The target is a CENP-V/GFA domain-containing protein from Pseudomonadota, with this sequence: MIYRGACHCGAVHAEYETNQPVRLRHDGCGFCSSRGVKSASDPEGRLTLTSSQSFNRYRFGHKTTDFLICPDCGTYVATHMQGPHGPIGVINVVGLQIGALKHLPATLTSLEGESAEERLMRRAARWTPMTLREIGR

The starting design is a minibinder of 76 residues: QSVAERAVEATLRLVLRVADRPGLPNPRMAALARRIKASGQPLEDIRRLPASLFRRFMRYMLRVARGGSGADDDDH

The two are predicted to dock like this:
């Protein structure tokens, strides 16, 4: 299955390829909960983001991942970090307006007490291999 | 030190916690953990793993390290 979405203004497009049923998550952190984020990932999938401009990249906490934000409309679309075998990330299906996914129920995930090291290992195991295509770069 | 390099070093520490545990499930993954532990170049062996094998191996080790039977390998 290939799921397609875009940010509110259309400057960022996403293709999310997975052969697994999509299971959505709510992250309990203030950044995600304040935005109503529903997250998806598949370590065996593929995520491609195409943008007409450079992303705004926000970091907080341990500052190990970028939260990719459309510079035009301000939509948070995905995470992005370097994994051991290349870039990996998680999509925000709500921000990307993925109609087939955005209304599905999501499970609350609590990661309280997770160390920085545990977080890196979990991301390496569960996040989606991804490619950023910034047109004009 | 890059985030990717930190993740490789963390992977080795996890291998060292898992490799000697008794009653490990999945003989192929258990053997991989023991080979990496015994390697003269364990960090490089981790870096050279094919990406899909690395991800399956990491999920295996995280399940074992948490004391689980591997019941969360369907967690997406």
């Amino acid at each position: 299955m290939i799921y397609r979405g875009a940010c509110h203004c259309g400057a960022v497009h996403a293709e999310y390829e997975t052969n697994q049923p999509v299971r959505l998550r709510h992250d309990g952190c203030g950044f995600c909960s304040s935005r109503g984020v529903k997250s998806a990932s598949d370590p065996e999938g593929r995520l491609t983001l195409t943008s007409s401009q450079s992303f705004n990249r926000y970091r907080f906490g341990h500052k190990t991942t970028d939260f990719l934000i459309c510079p035009d409309c301000g939509t948070y679309v995905a995470t992005h970090m370097q994994g051991p075998h290349g870039p990996i990330g998680v999509i925000n299906v709500v921000g990307l307006q993925i109609g087939a996914l955005k209304h599905l129920p999501a499970t609350l995930t609590s990661l309280e007490g997770e160390s920085a090291e545990e977080r890196l290992m979990r991301r390496a195991a569960r996040w989606t291999p991804m490619t950023l295509r910034e047109i004009g770069r | 030190q890059s985030v990717a390099e930190r993740a490789v070093e963390a992977t080795l520490r996890l291998v060292l916690r898992v490799a000697d545990r008794p009653g490990l499930p999945n003989p192929r993954m258990a053997a991989l953990a023991r080979r990496i532990k015994a390697s003269g170049q364990p960090l490089e062996d981790i870096r050279r793993l094919p990406a899909s094998l690395f991800r399956r191996f990491m999920r295996y080790m995280l399940r074992v390290a948490r004391g689980g039977s591997g019941a969360d390998d369907d967690d997406h």

The site combines a helical stretch of the target, including E117, L120, M121 and A125, with loops that present P43, E44, T64, P84 and H85. On helix 1 of the binder, V3 rests on target T64, A7 and V8 on P84, R6 on L120, and A10 and L14 on M121, while R13 forms a salt bridge with E117. On binder helix 4, A51 and F54 meet target H85, R55 reaches P43 and E44, M58 and R59 lie against A125, and L62 covers M121.

All structures and outcomes here come from calculation, and none has been checked by experiment. Each round mutates the template, meaning the best design so far, and the variant replaces it only if it ranks higher. Mutations always refer to binder residues.

Round 1 makes L49→F, which is predicted to bind worse. L49 lies in a binder loop and makes a backbone hydrogen bond to target H85. The variant has no reliable modelled placement, so its contacts cannot be read. Phenylalanine offers the same backbone groups, but its ring may disturb the loop shape that positions them.

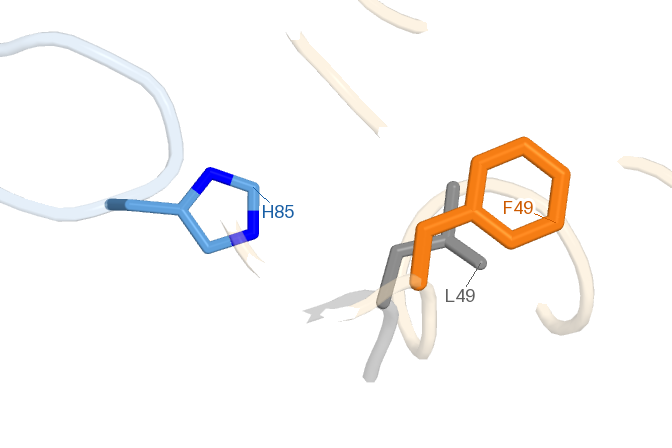
L49→F beside target H85, with the old side chain in gray, the new one in orange and the target residue in blue. Throughout, dashed lines are the polar contacts of just the one model drawn; the text follows the consensus of the predictions, so the two can differ.

In round 2, R55→Y is disfavored by the calculation. From helix 4, the arginine packs against target P43, hydrogen bonds to its backbone and forms a salt bridge with E44. With tyrosine, the arrangement of the complex becomes uncertain. A neutral ring cannot reproduce the charge pairing, which is a plausible source of the loss.

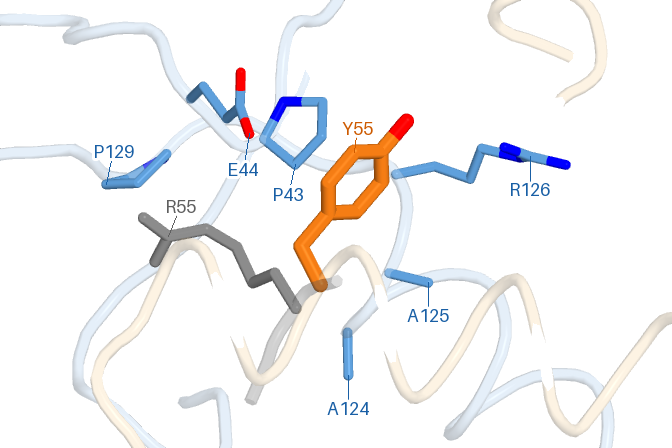
R55→Y with target P43, E44, A124, A125, R126 and P129.

Round 3 combines R55→L + D72→L, and the pair is predicted to be damaging. Leucine has neither the charge nor the side-chain hydrogen bond donors that R55 offers target E44 and P43, while D72, in a binder loop, has no stable partner to lose. No dependable binding geometry emerges. Round 2 makes the missing arginine the likelier cause, although the mutations are not separated here.

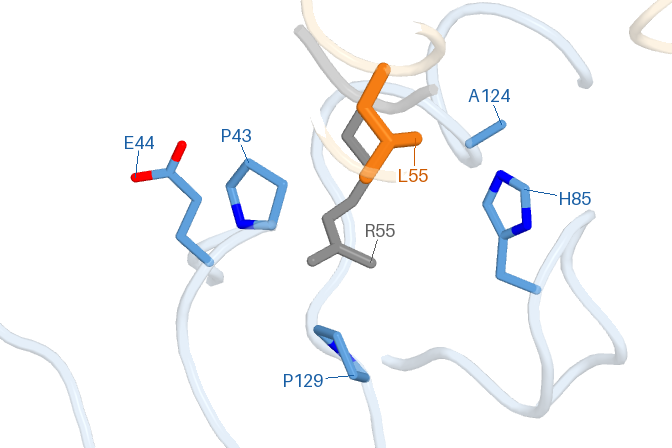
R55→L with target P43, E44, H85, A124 and P129.

L14→W, in round 4, is predicted to be tolerated, with no clear gain or loss. On helix 1, tryptophan keeps the leucine's contact with target M121 and extends to E118, and binder R13 gains packing against target E117. A broader contact is thus not necessarily a better one, and the template keeps L14.

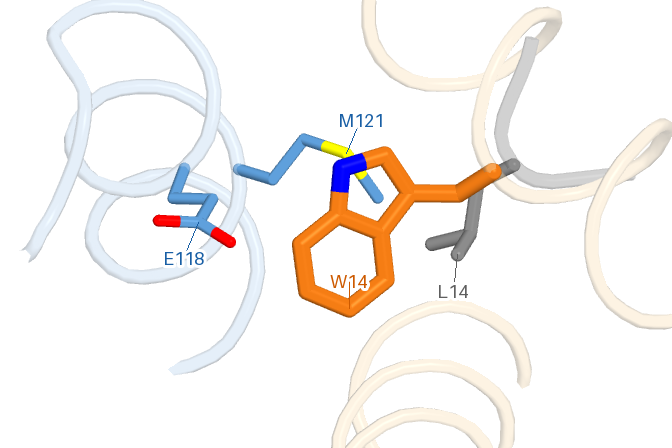
L14→W beside target E118 and M121.

Round 5 introduces S52→R + M58→V on helix 4, and the variant is predicted to bind better. Serine only grazes target E44, whereas arginine lies against it and forms a salt bridge. Valine retains the methionine's contact with target A125 and also meets M121, and the binder shifts on the site. Either the charge pairing or the fit of a compact hydrophobic side chain could be responsible. Both mutations enter the template.

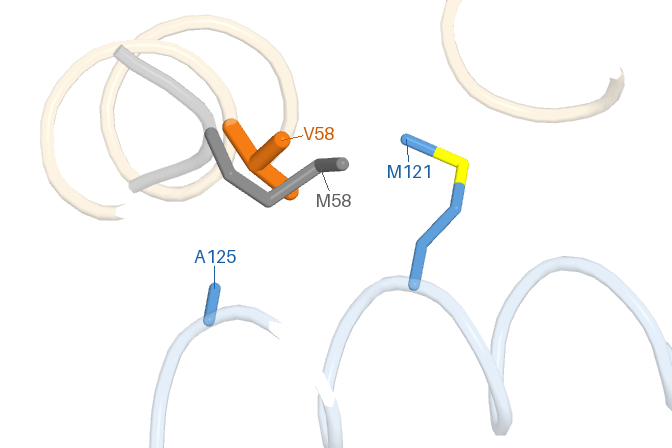
M58→V beside target M121 and A125.

In round 6, the calculation strongly disfavors R6→I + R17→N. Both positions are on helix 1, where R6 rests on target L120 and R17 lies at the edge of contact with E118. The variant cannot be placed with confidence. Shortening these side chains and removing their positive charges near an acidic part of the target may matter, but the share of each is unknown.

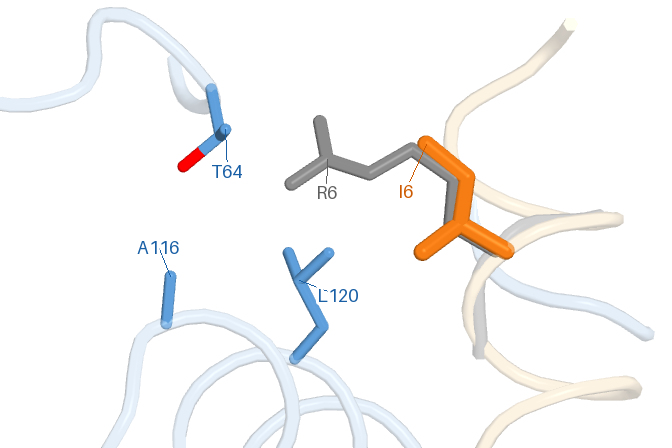
R6→I with target T64, A116 and L120.

Round 7 makes P50→D, which is predicted to be damaging. This loop proline only brushes target H85, and the aspartate variant yields no trustworthy arrangement, so direct contacts explain little. Proline restricts the backbone and may help hold the neighboring binder residues L49 and A51 in place.

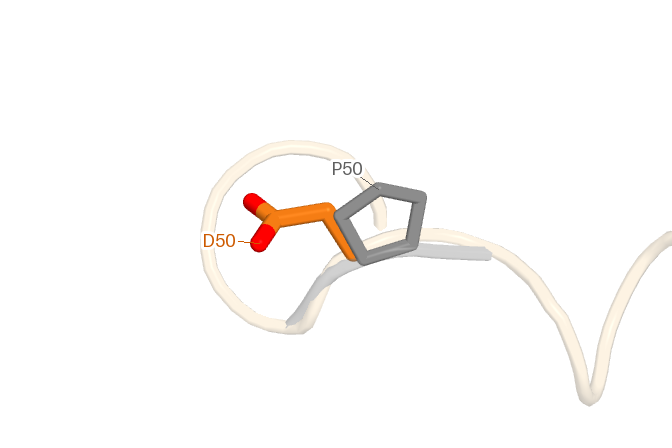
P50→D, with no target residue near enough to be drawn.

The round 8 variant, A7→L + A51→Q, is predicted to bind worse. In the current template, A7 on helix 1 touches target L120, and leucine extends this to M121 and A124. Glutamine on helix 4 keeps the alanine's contact with target H85. Elsewhere, binder R17 gains a salt bridge to target E118, but binder V3, A4 and R6 lose their contacts with T64, G83 and L120, and binder R59 approaches the like-charged target R126. These costs may outweigh the gains, though neither mutation can be singled out.

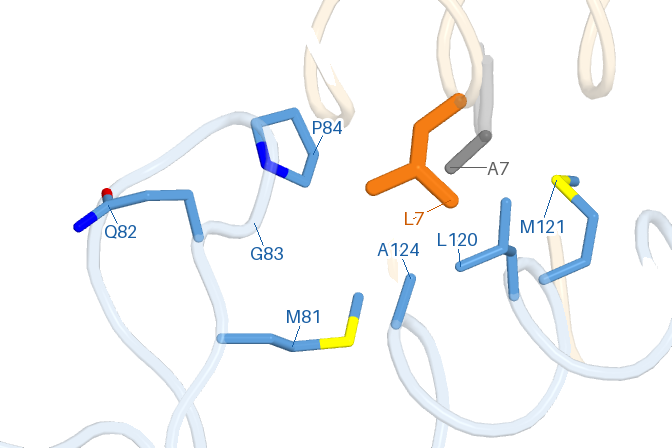
A7→L with target M81, Q82, G83, P84, L120, M121 and A124.

Round 9 makes L14→M, and the calculation strongly favors it. Methionine preserves the packing against target M121 and adds E118. Tryptophan reaches the same residues without benefit, so the identity of the partners does not explain the result. A slender, flexible chain may simply follow the surface of the target helix more closely than a branched leucine or a rigid ring. M14 is carried forward.

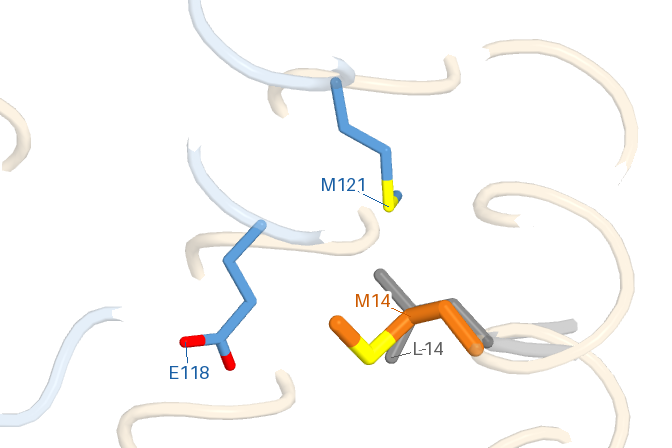
L14→M beside target E118 and M121.

In round 10, L62→V is predicted to be severely damaging. From helix 4 of the template, L62 nestles against target E118, M121 and R122, and with valine the model finds no convincing placement. Valine is also hydrophobic, but it is shorter and branches next to the backbone, so it probably cannot span this patch.

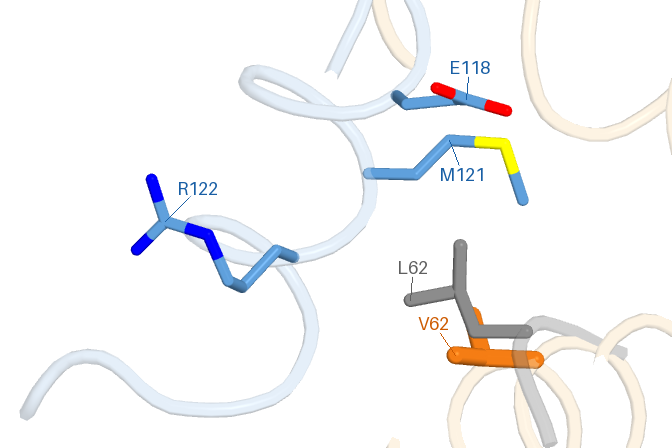
L62→V with target E118, M121 and R122.

Round 11 tests A10→I, which leaves predicted binding about the same. Either side chain on helix 1 contacts target E117 and M121. Nearby contacts are exchanged: binder V3 leaves target T64 and M81 for G83, binder A4 moves from G83 to P84, and binder A7 gains M121. The extra bulk appears to be accommodated without net benefit, and A10 stays.

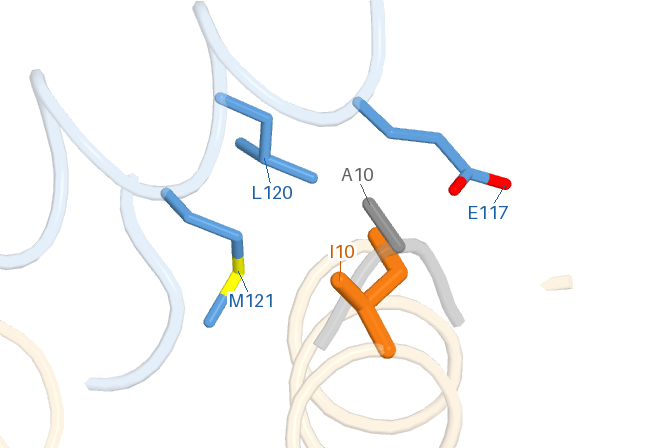
A10→I with target E117, L120 and M121.

D72→Q, in round 12, is predicted to be neutral. In the present template, this loop residue makes a backbone hydrogen bond to target R126, whereas glutamine has no persistent contact. The bond therefore seems to contribute little, and the template is unchanged.

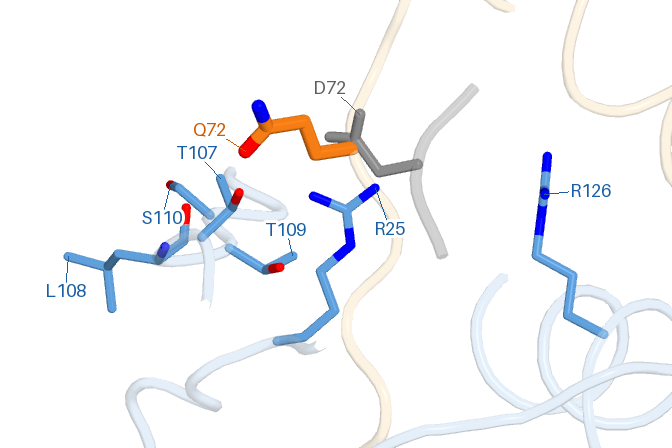
D72→Q with target R25, T107, L108, T109, S110 and R126.

With R6→Y in round 13, the design is predicted to bind much worse. Tyrosine still rests on target L120 and also touches E117, while binder A4 loses target G83. These modest changes do not account for so large a drop. Loss of positive charge near the acidic residues of the target helix is one possibility, and it would also fit round 6.

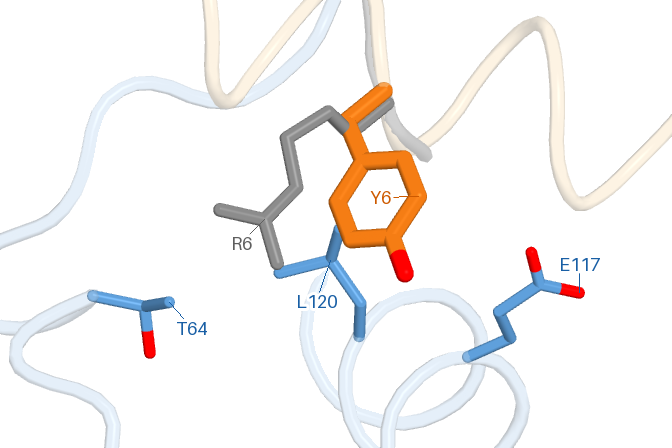
R6→Y with target T64, E117 and L120.

Round 14 pairs V3→T + A7→F on helix 1, a combination heavily disfavored by the calculation. Threonine meets target Q82 in place of T64 and M81. Phenylalanine presses on target M81, G83, P84, L120 and A124, in a region that alanine only skims. The binder shifts, and although its R59 gains packing on target A125, its V8 leaves P84 and its L49 loses the hydrogen bond to H85. The ring may wedge the helix out of position, but the more polar residue at position 3 could also contribute.

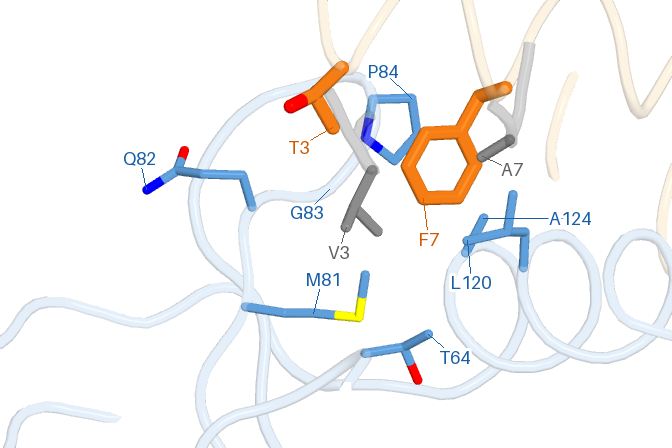
V3→T + A7→F with target T64, M81, Q82, G83, P84, L120 and A124.

In round 15, R59→Y is predicted to weaken binding. The arginine on helix 4 hydrogen bonds to the backbone of target A125, whereas tyrosine merely lies against that residue. Packing alone appears to be a poor substitute for a flexible donor that can reach the backbone carbonyl.

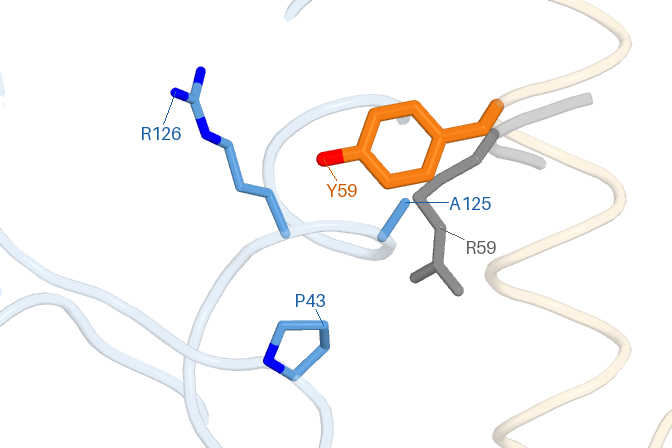
R59→Y with target P43, A125 and R126.

Round 16 makes V3→S + H76→I, which is predicted to be highly damaging. Serine trades the valine's packing on target T64 and M81 for a hydrogen bond to the backbone of Q82. At the binder's C terminus, where histidine has no settled contact, isoleucine meets target D27 and F67 and makes a backbone hydrogen bond to R122. Binder R59 also comes close to the positive target R126. As in round 14, a polar residue at position 3 accompanies a large loss, but again it is not tested alone.

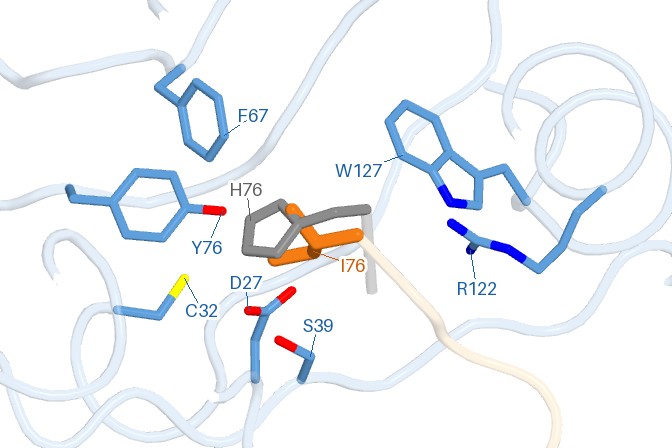
H76→I among target residues including D27, F67 and R122.

The calculation disfavors A51→G in round 17. Without the alanine's methyl group, this helix 4 position scarcely reaches target H85, and a new salt bridge between binder R66 and target E114 does not make up the difference. Glycine may cost both packing and helix stability.

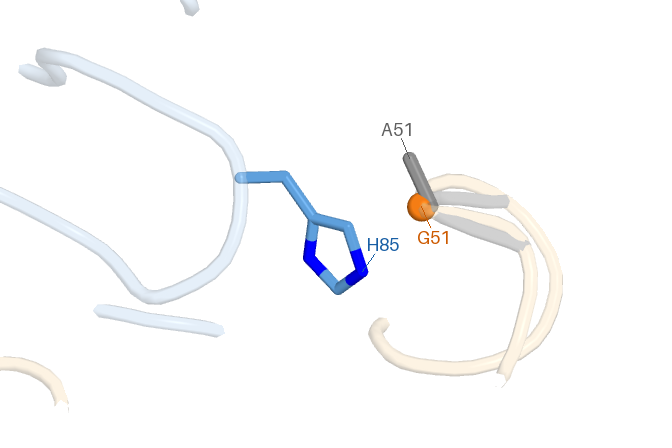
A51→G beside target H85.

Round 18 makes A7→I, which is predicted to be advantageous. Isoleucine turns the alanine's glancing contacts with target P84, L120 and A124 into definite packing, although binder F54 loses its contact with A124. It seems to fill the space between the target's loop and helix. Leucine and phenylalanine appear here only alongside other mutations, so their outcomes do not prove that isoleucine alone has a suitable shape. I7 joins the template.

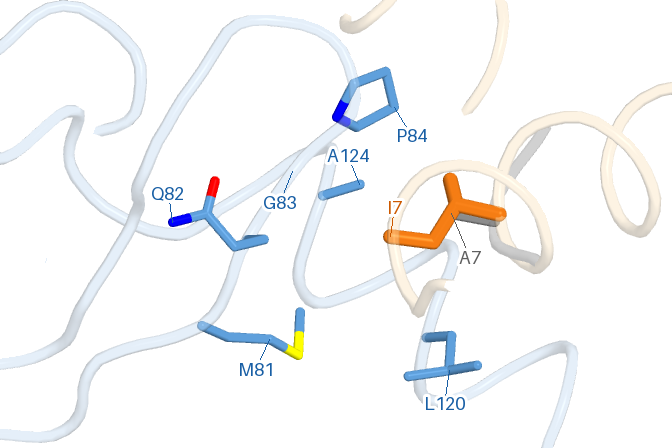
A7→I with target M81, Q82, G83, P84, L120 and A124.

The highest-ranked design in the series carries A7→I + L14→M + S52→R + M58→V. Its interface is modelled with confidence, and it is predicted to bind far better than the starting design.

Its sequence is: QSVAERIVEATLRMVLRVADRPGLPNPRMAALARRIKASGQPLEDIRRLPARLFRRFVRYMLRVARGGSGADDDDH

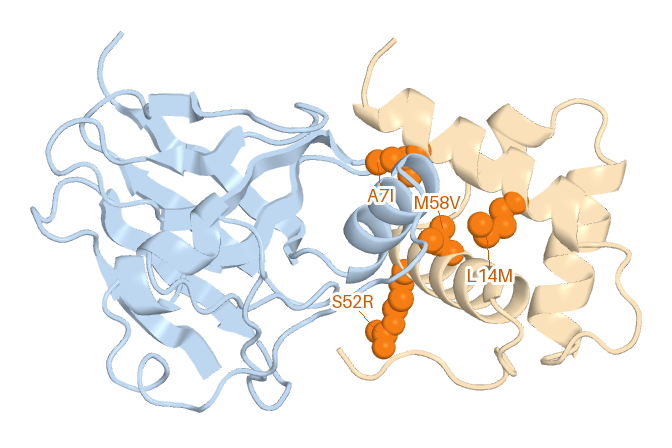
The final complex, with the target in pale blue, the binder in pale orange and the side chains that differ from the start as orange spheres.

Against this target, the predictions favor a closely fitted hydrophobic center. Binder M14, V58 and L62 gather around target M121, while binder I7 spans target P84, L120 and A124. Shape seems to matter more than bulk: position 14 does best with flexible methionine, position 62 prefers leucine to the shorter valine, and position 7 prefers isoleucine to alanine. Beside target H85, the calculation favors keeping binder L49, P50 and A51. Valine at position 3 also looks worth retaining, although that evidence comes only from paired mutations.

Around this center, the predictions favor arginines. Binder R55 pairs with target E44 and hydrogen bonds to the backbone of P43, binder R59 reaches the backbone of target A125, and binder R6 lies over target L120. Binder R52 adds a salt bridge to target E44, with a benefit seen only together with V58. The changes to avoid, by these predictions, are tyrosine in place of arginine at positions 6, 55 and 59, smaller side chains at 51 and 62, and combinations that win new contacts while displacing the start of helix 1.